Review of a minibinder against the molybdopterin synthase catalytic subunit

The binder covered a patch of helices, strands and loops on the molybdopterin synthase catalytic subunit, where exposed leucine and tryptophan side chains lay among histidines and charged residues. All structures and binding outcomes here were computed, and none was measured.

Target sequence: MSIHVDVTDAVLDPVTALDHCSAPGHGAADLFIGRVRDINLGRQVLAVSYDLHAVLCRNVFSEICAEARQQWGEGIHLWLAHRHGRLEVGEASVIAAASSRHRDESFKACRYLVEQMKHRAPIWKQEHYFDGDSEWVKGHALCGGSGDR

Starting binder, 77 residues: MKKKVAVLRPDEKGKVYLKEIEFTDDGPTVKEVIPIDEISKNDPLYLLLMTLISEEDLKDLVKMQRELAKKGVVEPI

Modelled complex:
């Protein structure tokens, strides 16, 4: 299938996404990997837990992919997956990929998948800090603004 | 041509709102915002939400939102 969407507790594999995002007529592919970083709000991060509504996320992801095909071509291949559960620093929480005949469409489609997912999908995260995870941090760590200004 | 898009991104307290967004030449404009646990079945936005999930899934989403709020340390992605 040209579109693959998923939510999973399994490790995300970028090679599987790139294999899906290929075809003889596709001269371009783009991959986005979102990884857990070791710092947030100036504090050292050990892990991030992601919670999501699986059915709703899959439906939202499918809708986003259909929109991308309408905008950049019915023939593009798209891959969008988000991992849930506790992820350690360096693990991929999200992989988005697109392939198309030429590079402009794959750049635009891949970016669209990521930006629309972040704006529309019911996915929560909880940072586990080295200096505060053993104590429940209330009311403060929720002020992480998105970088999408 | 207007496009209705359901935005279900949680806020900084983990609460989910159903937002109707209209895309224009100047970018997206938020037209209506309703908490998912307060939306009436008679609201046109309820019909938009039901294109994405069932009533059973909505109940699960509301329960999930409530449980995450008890943790007090959640963010949107």

Target residues are labelled as such below, and all others belong to the binder. Edits were carried forward only where stated.

The first variant was L8W/L52I/G72M. L8 in strand 1 and L52 in helix 1 lay against target L56, L52 also met target N59, and loop residue G72 grazed target W136. Predicted binding worsened. No reliable complex emerged, leaving the cause open.

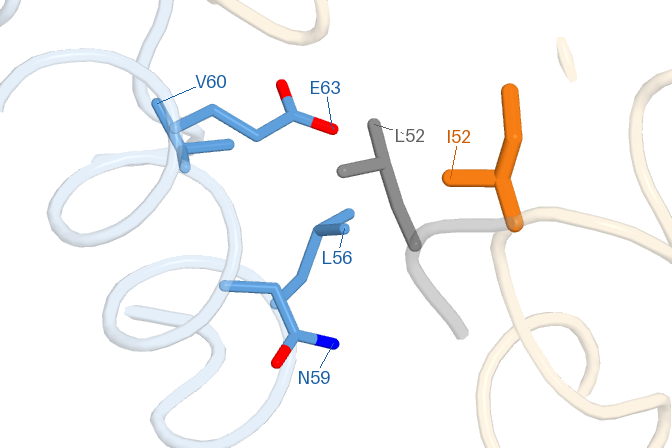
L52I beside target L56, N59, V60 and E63, with the old side chain gray, the new one orange and target residues blue. Throughout, dashed lines are the polar contacts of just the one model drawn; the description keeps to bonds found in a majority of the models.

K3V replaced a strand 1 lysine that brushed target E67. The edit was expected to strengthen binding, and this became the running best. V3 made no lasting contact, so the interface did not explain the gain, though valine's preference for strands may have helped.

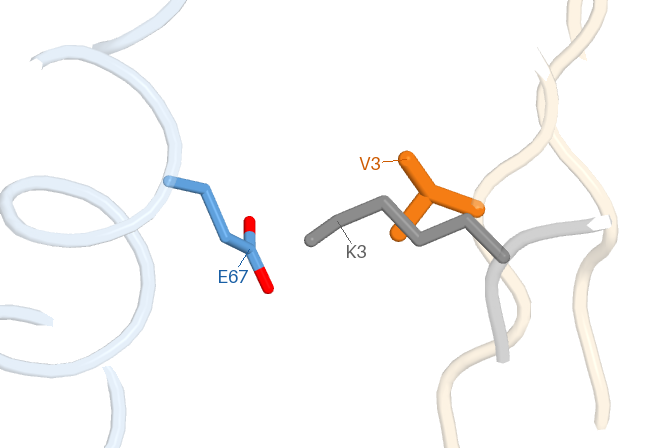
K3V near target E67, with the old binder overlaid on the new pose.

G14I changed a strand 2 glycine that skimmed target W124. The modelled binder now bound far less readily. Its placement was uncertain, perhaps because the fold needed glycine's small size or backbone freedom.

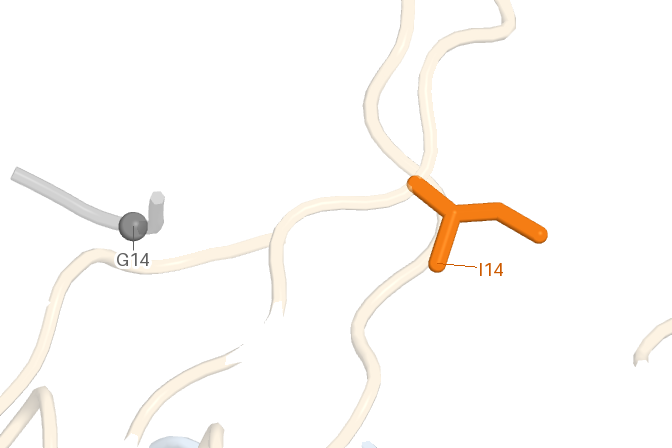
G14I overlaid on the earlier pose, with no target residue near enough to draw.

L8T/F23A altered L8, then in faint contact with target R120, and F23 in strand 2, which had no regular partner. The pair was predicted to reduce affinity. No dependable pose was found, and either loss of hydrophobic bulk could have been responsible.

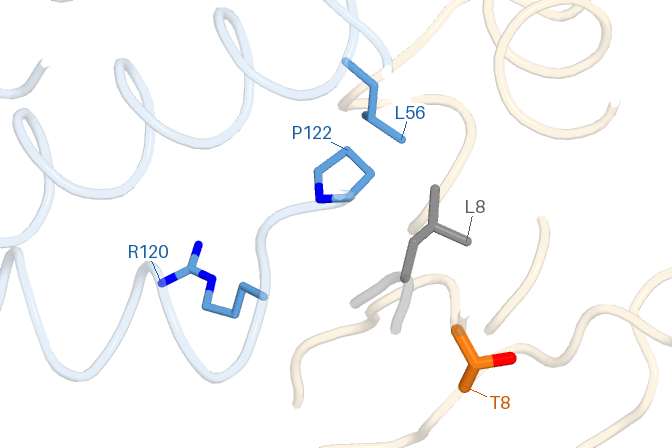
L8T overlaid on the earlier pose, near target L56, R120 and P122.

E75A removed a loop glutamate that rested on target K125, shared a backbone hydrogen bond with it, and sat near the like charge of target E127. In simulations, the variant was predicted to bind about as favorably as the running best, and it was not kept. A75 lost its contacts while the binder shifted and F23 reached target R120. Relief of repulsion and new packing may have offset the loss.

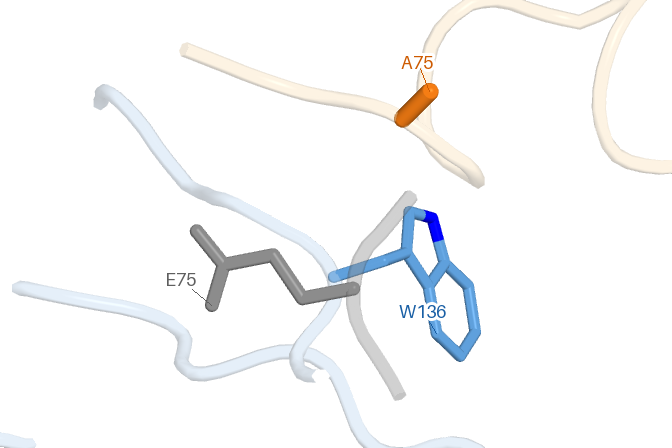
E75A near target W136, with the old binder overlaid on the new pose.

D60I/E75W changed the same glutamate along with D60, a helix 2 residue just within reach of target H53. Predicted binding worsened sharply. The binder could not be placed reliably, so neither hydrophobic replacement could be singled out.

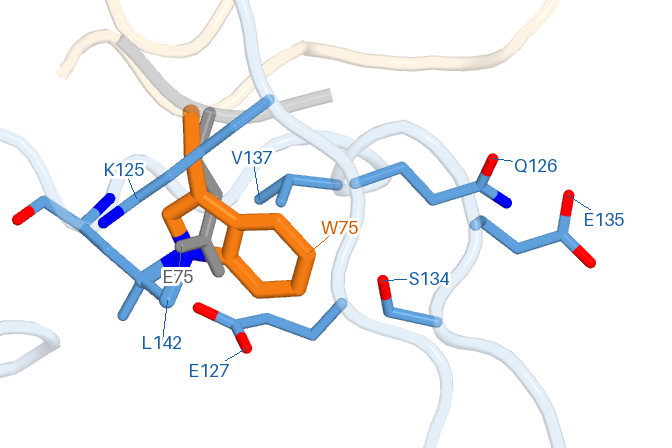
E75W among target residues including K125, Q126 and E127.

Q65R/E75D shortened that glutamate and replaced Q65, which had no steady contact from helix 2. The pair was expected to strengthen binding greatly, and both edits were kept. R65 lay against target W124, while D75 retained the backbone bond and the nearby like charge. In the shifted pose, L8 and R9 hydrogen bonded to the backbone of target R120 and K118 respectively, although V16, I53 and D57 lost interactions. A long side chain covering the tryptophan ring plausibly helped, but neither edit was tested alone.

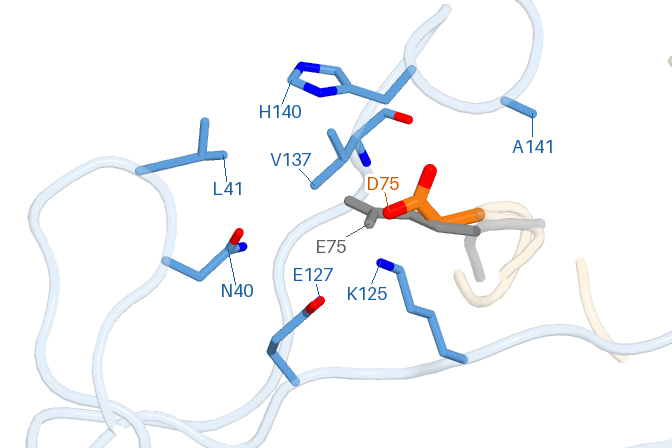
E75D among target residues including K125, E127 and H140.

In F23E/D26N/P76L, F23 had been touching target Y112, loop residue P76 met target W124, and loop residue D26 had no regular partner. The modelled binder bound far less readily. E23 hydrogen bonded to target Q116, N26 stayed free, and L76 only grazed target I123 and K125. The binder moved, and I77 lost a backbone bond to target I123. Both positions 61 and 76 left target W124, which may have outweighed gains elsewhere.

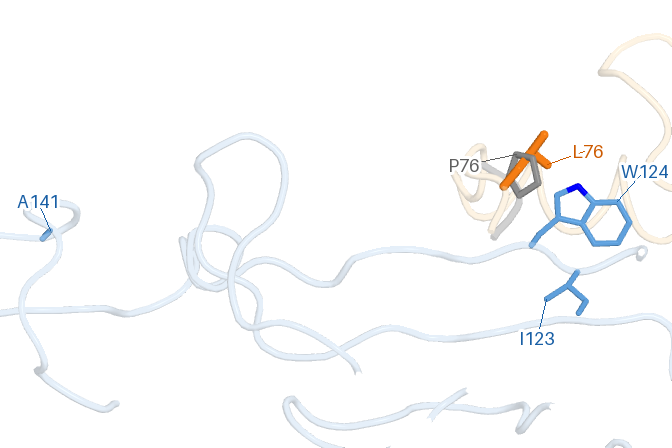
P76L beside target I123, W124 and A141.

M1E/L8Y/V74K changed M1, against target Q70 and Q71; L8, against target L56 and P122 and bonded to target R120; and loop residue V74, at the edge of target W124. Affinity was predicted to fall steeply. No trustworthy complex formed. Every variant that replaced L8 fared worse, though always with other edits present.

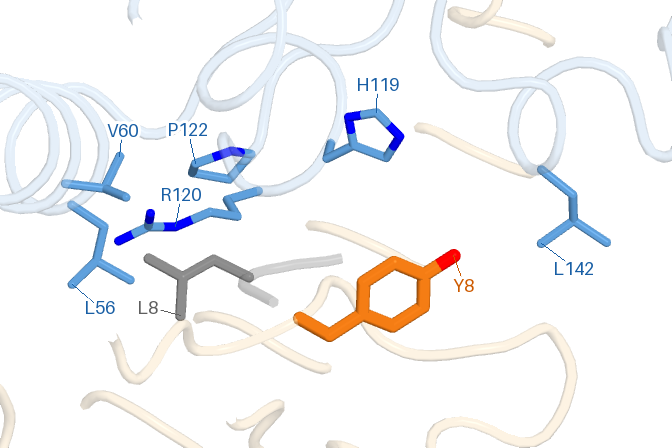
L8Y overlaid on the earlier pose, near target L56, R120 and P122.

P28K/R65M replaced P28 in strand 3, which had no stable contact, and the arginine on target W124. In simulations, this variant was predicted to bind more favorably, and it became the running best. K28 lay along target H119 and hydrogen bonded to it, while M65 kept the tryptophan contact, suggesting that this packing needed no charge. F23 gained target H119 and R120, and V3 reached target E67, as L8 and R9 gave up their earlier hydrogen bonds.

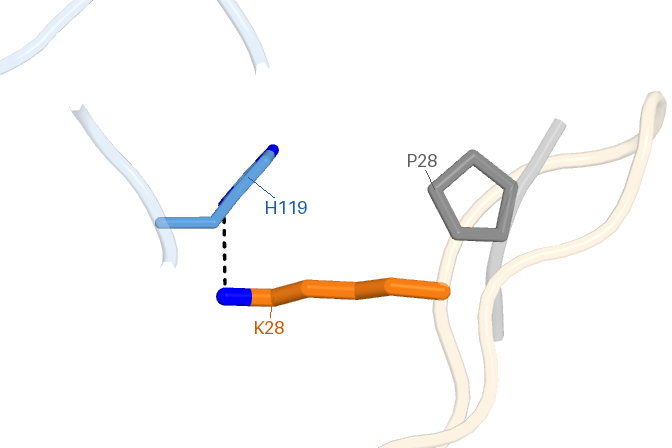
P28K beside target H119, with the old binder overlaid on the new pose.

V5I/F23E altered V5, a strand 1 residue on target R120, and F23, which now spanned target Q116, H119 and R120. Computed binding worsened greatly. The pose was unresolved. Both variants containing F23E fell far, hinting that the ring mattered without isolating it.

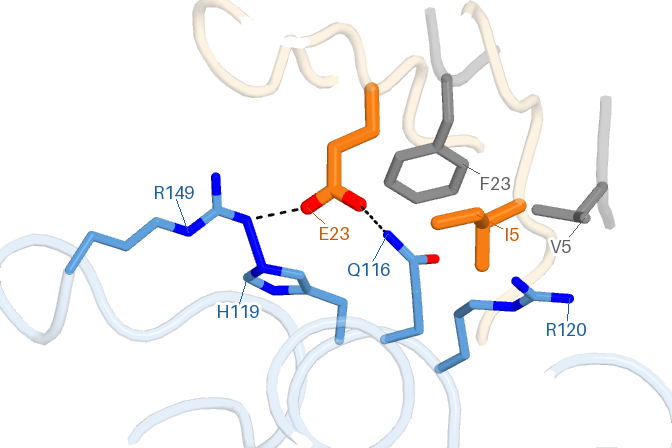
F23E and V5I near target Q116, H119 and R120.

L61V/M64F changed two helix 2 residues on target H53 and W124, with M64 also reaching target D51 and L52. The pair was expected to leave binding about unchanged and was not kept. F64 held the same partners, while V61 traded target W124 for target L56. The shifted binder gained a salt bridge from K71 to target D51 but lost packing elsewhere, apparently an even exchange.

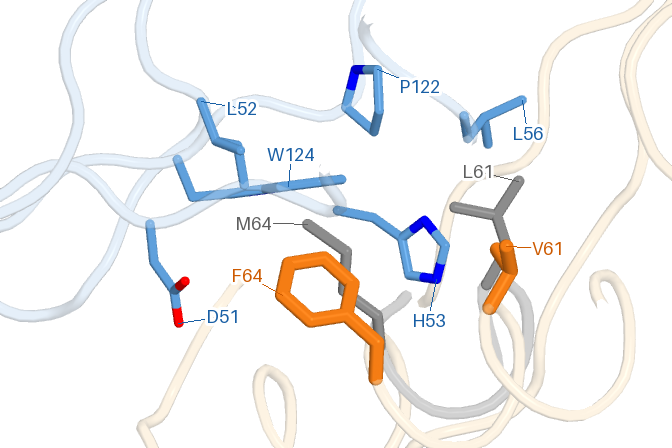
M64F and L61V near target D51, L52, H53, L56 and W124.

L52H replaced the helix 1 leucine that touched target L56 and E63 and bonded through its backbone to target N59. The modelled binder bound far less readily. H52 kept that bond and added one to target E63, but left target L56. The polar gain probably could not repay the lost hydrophobic contact.

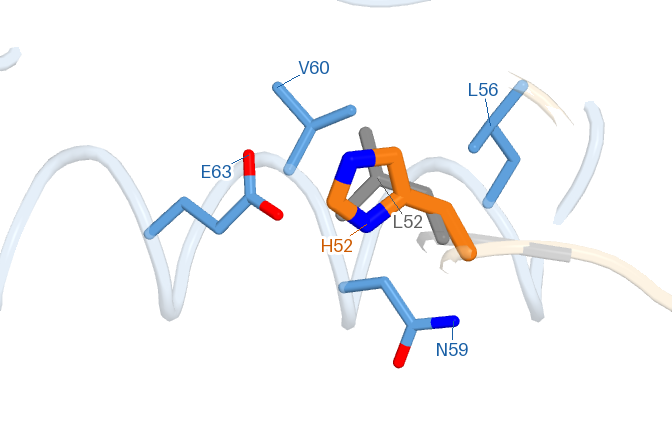
L52H beside target L56, N59, V60 and E63.

V5S/V7L changed both strand 1 valines on target R120. It was predicted to reduce affinity greatly. Both new residues still touched the arginine, and S5 hydrogen bonded to it, but the pose moved, pulling P10 off target W124 and I77 off target Y50 and M117. The compact, branched valines may have held the strand in position.

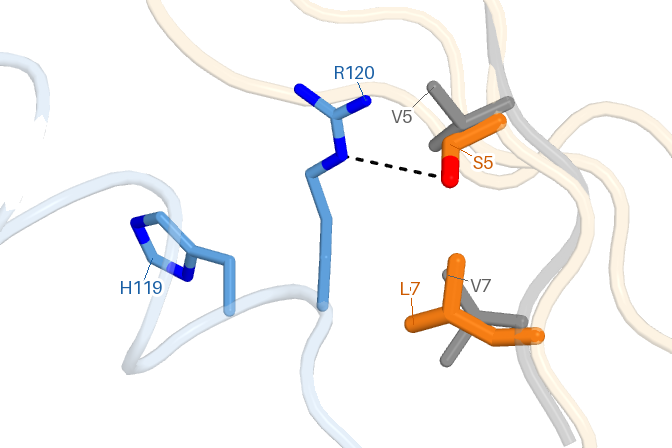
V7L and V5S beside target H119 and R120.

E12P/I36L/L49F altered two loop residues and L49 in helix 1, none in steady contact. In simulations, the variant was predicted to bind more favorably, and all three edits were kept. F49 reached target L56, while P12 and L36 stayed off the interface and L52, L61 and I77 each shed some packing. The larger ring offered the likeliest explanation, although the loop edits could have helped the fold.

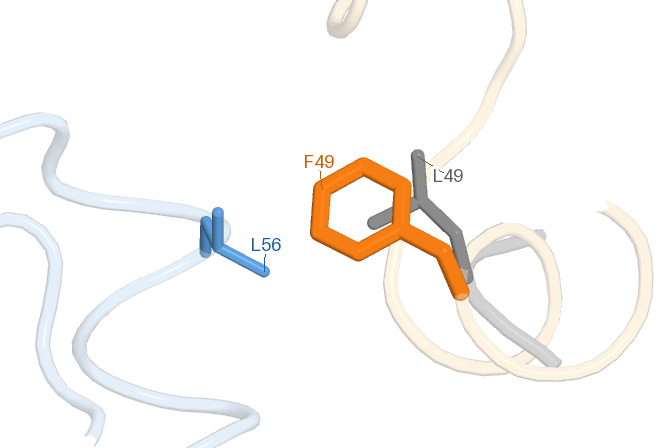
L49F beside target L56.

V7E put an acid in place of a valine lying on target R120. Predicted binding worsened sharply. E7 only skimmed target H119 and R120, and the displaced binder lost the bonds from R9 and K28 to target H119. No salt bridge appeared, suggesting that the arginine served here as a packing surface.

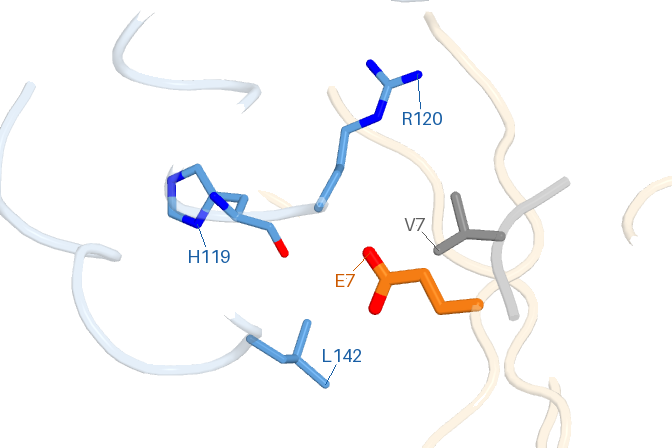
V7E near target H119, R120 and L142.

R9K/L52A changed R9 in strand 1, then bonded to the backbone of target H119 and A121, and L52, on target L56 and N59. The pair was expected to weaken binding greatly. The pose shifted, K9 held no contact, and A52 kept only its backbone bond. Lysine lacks arginine's forked hydrogen bonding group and alanine lacks leucine's reach, so either could have contributed.

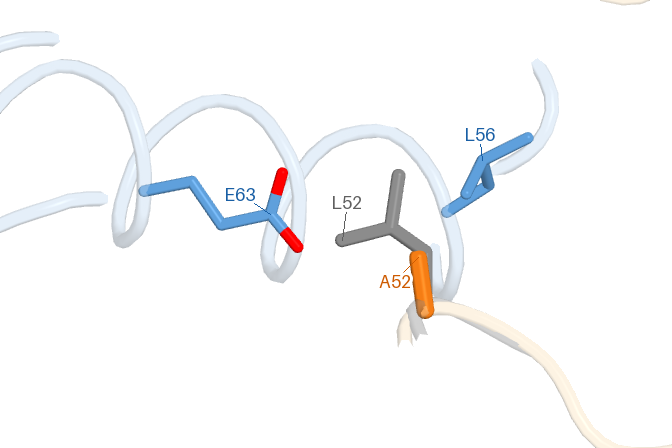
L52A near target L56 and E63, with the old binder overlaid on the new pose.

L61P/L68E replaced helix 2 leucines on target H53 and W124 respectively. The modelled binder bound far less readily. It found no convincing position. Proline may have broken the helix, and glutamate was probably a poor partner for the tryptophan.

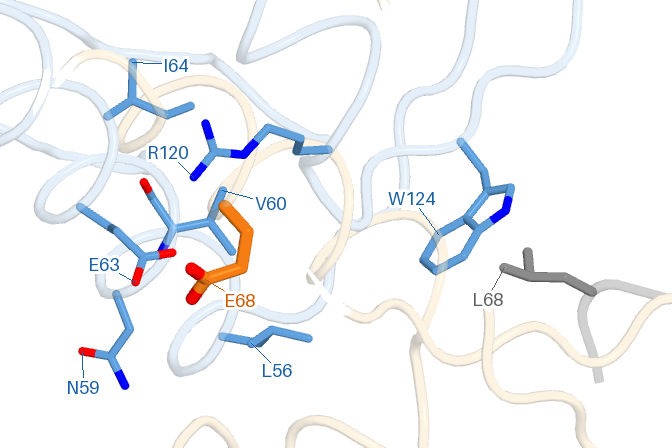
L68E overlaid on the earlier pose, with target residues including L56, R120 and W124.

F49D/I53A/M64Q changed F49 and loop residue I53, both on target L56, and M64, on target D51, L52, H53 and W124. Affinity was predicted to drop steeply. No reliable arrangement emerged, plausibly because two hydrophobic patches were stripped at once.

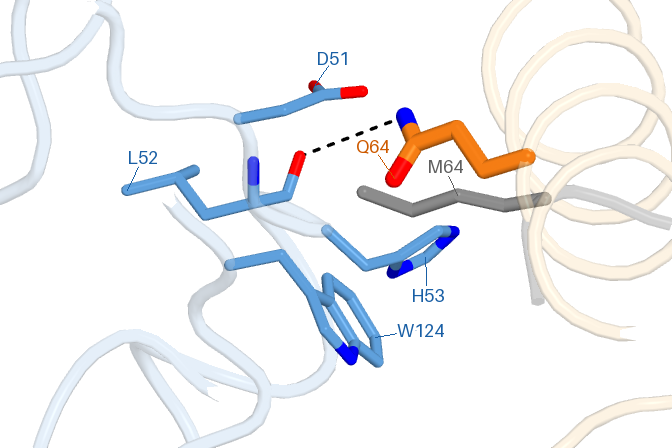
M64Q beside target D51, L52, H53 and W124.

The best design overall carried K3V/E12P/P28K/I36L/L49F/Q65M/E75D. It had a confidently modelled interface and was predicted to bind far better than the start.

Final sequence: MKVKVAVLRPDPKGKVYLKEIEFTDDGKTVKEVIPLDEISKNDPLYLLFMTLISEEDLKDLVKMMRELAKKGVVDPI

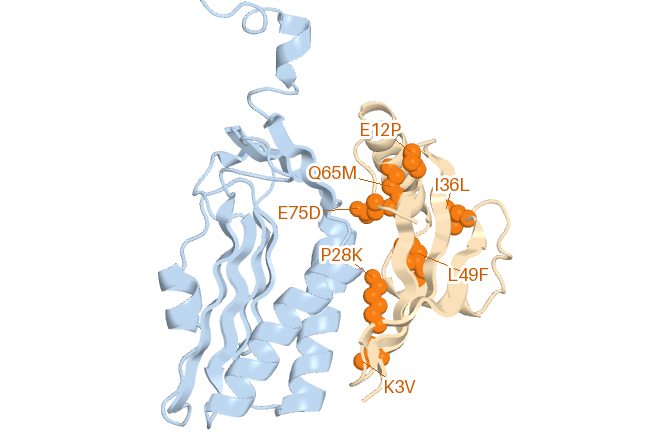
The final complex, with the target pale blue, the binder pale orange and side chains changed from the start as orange spheres.

The predictions favored hydrophobic cover for target L56, from F49, L52 and I53, and for target H53 and W124, from L61, M64, M65 and L68, with some latitude at 61 and 64. Around target H119 and R120, they favored valines at 5 and 7, an aromatic ring at 23, and long hydrogen bond donors at 9 and 28, although several of these preferences rested on combined edits. They disfavored isoleucine in place of G14, probably proline within helix 2, and above all polar replacements for hydrophobic interface residues, even when those made a new hydrogen bond.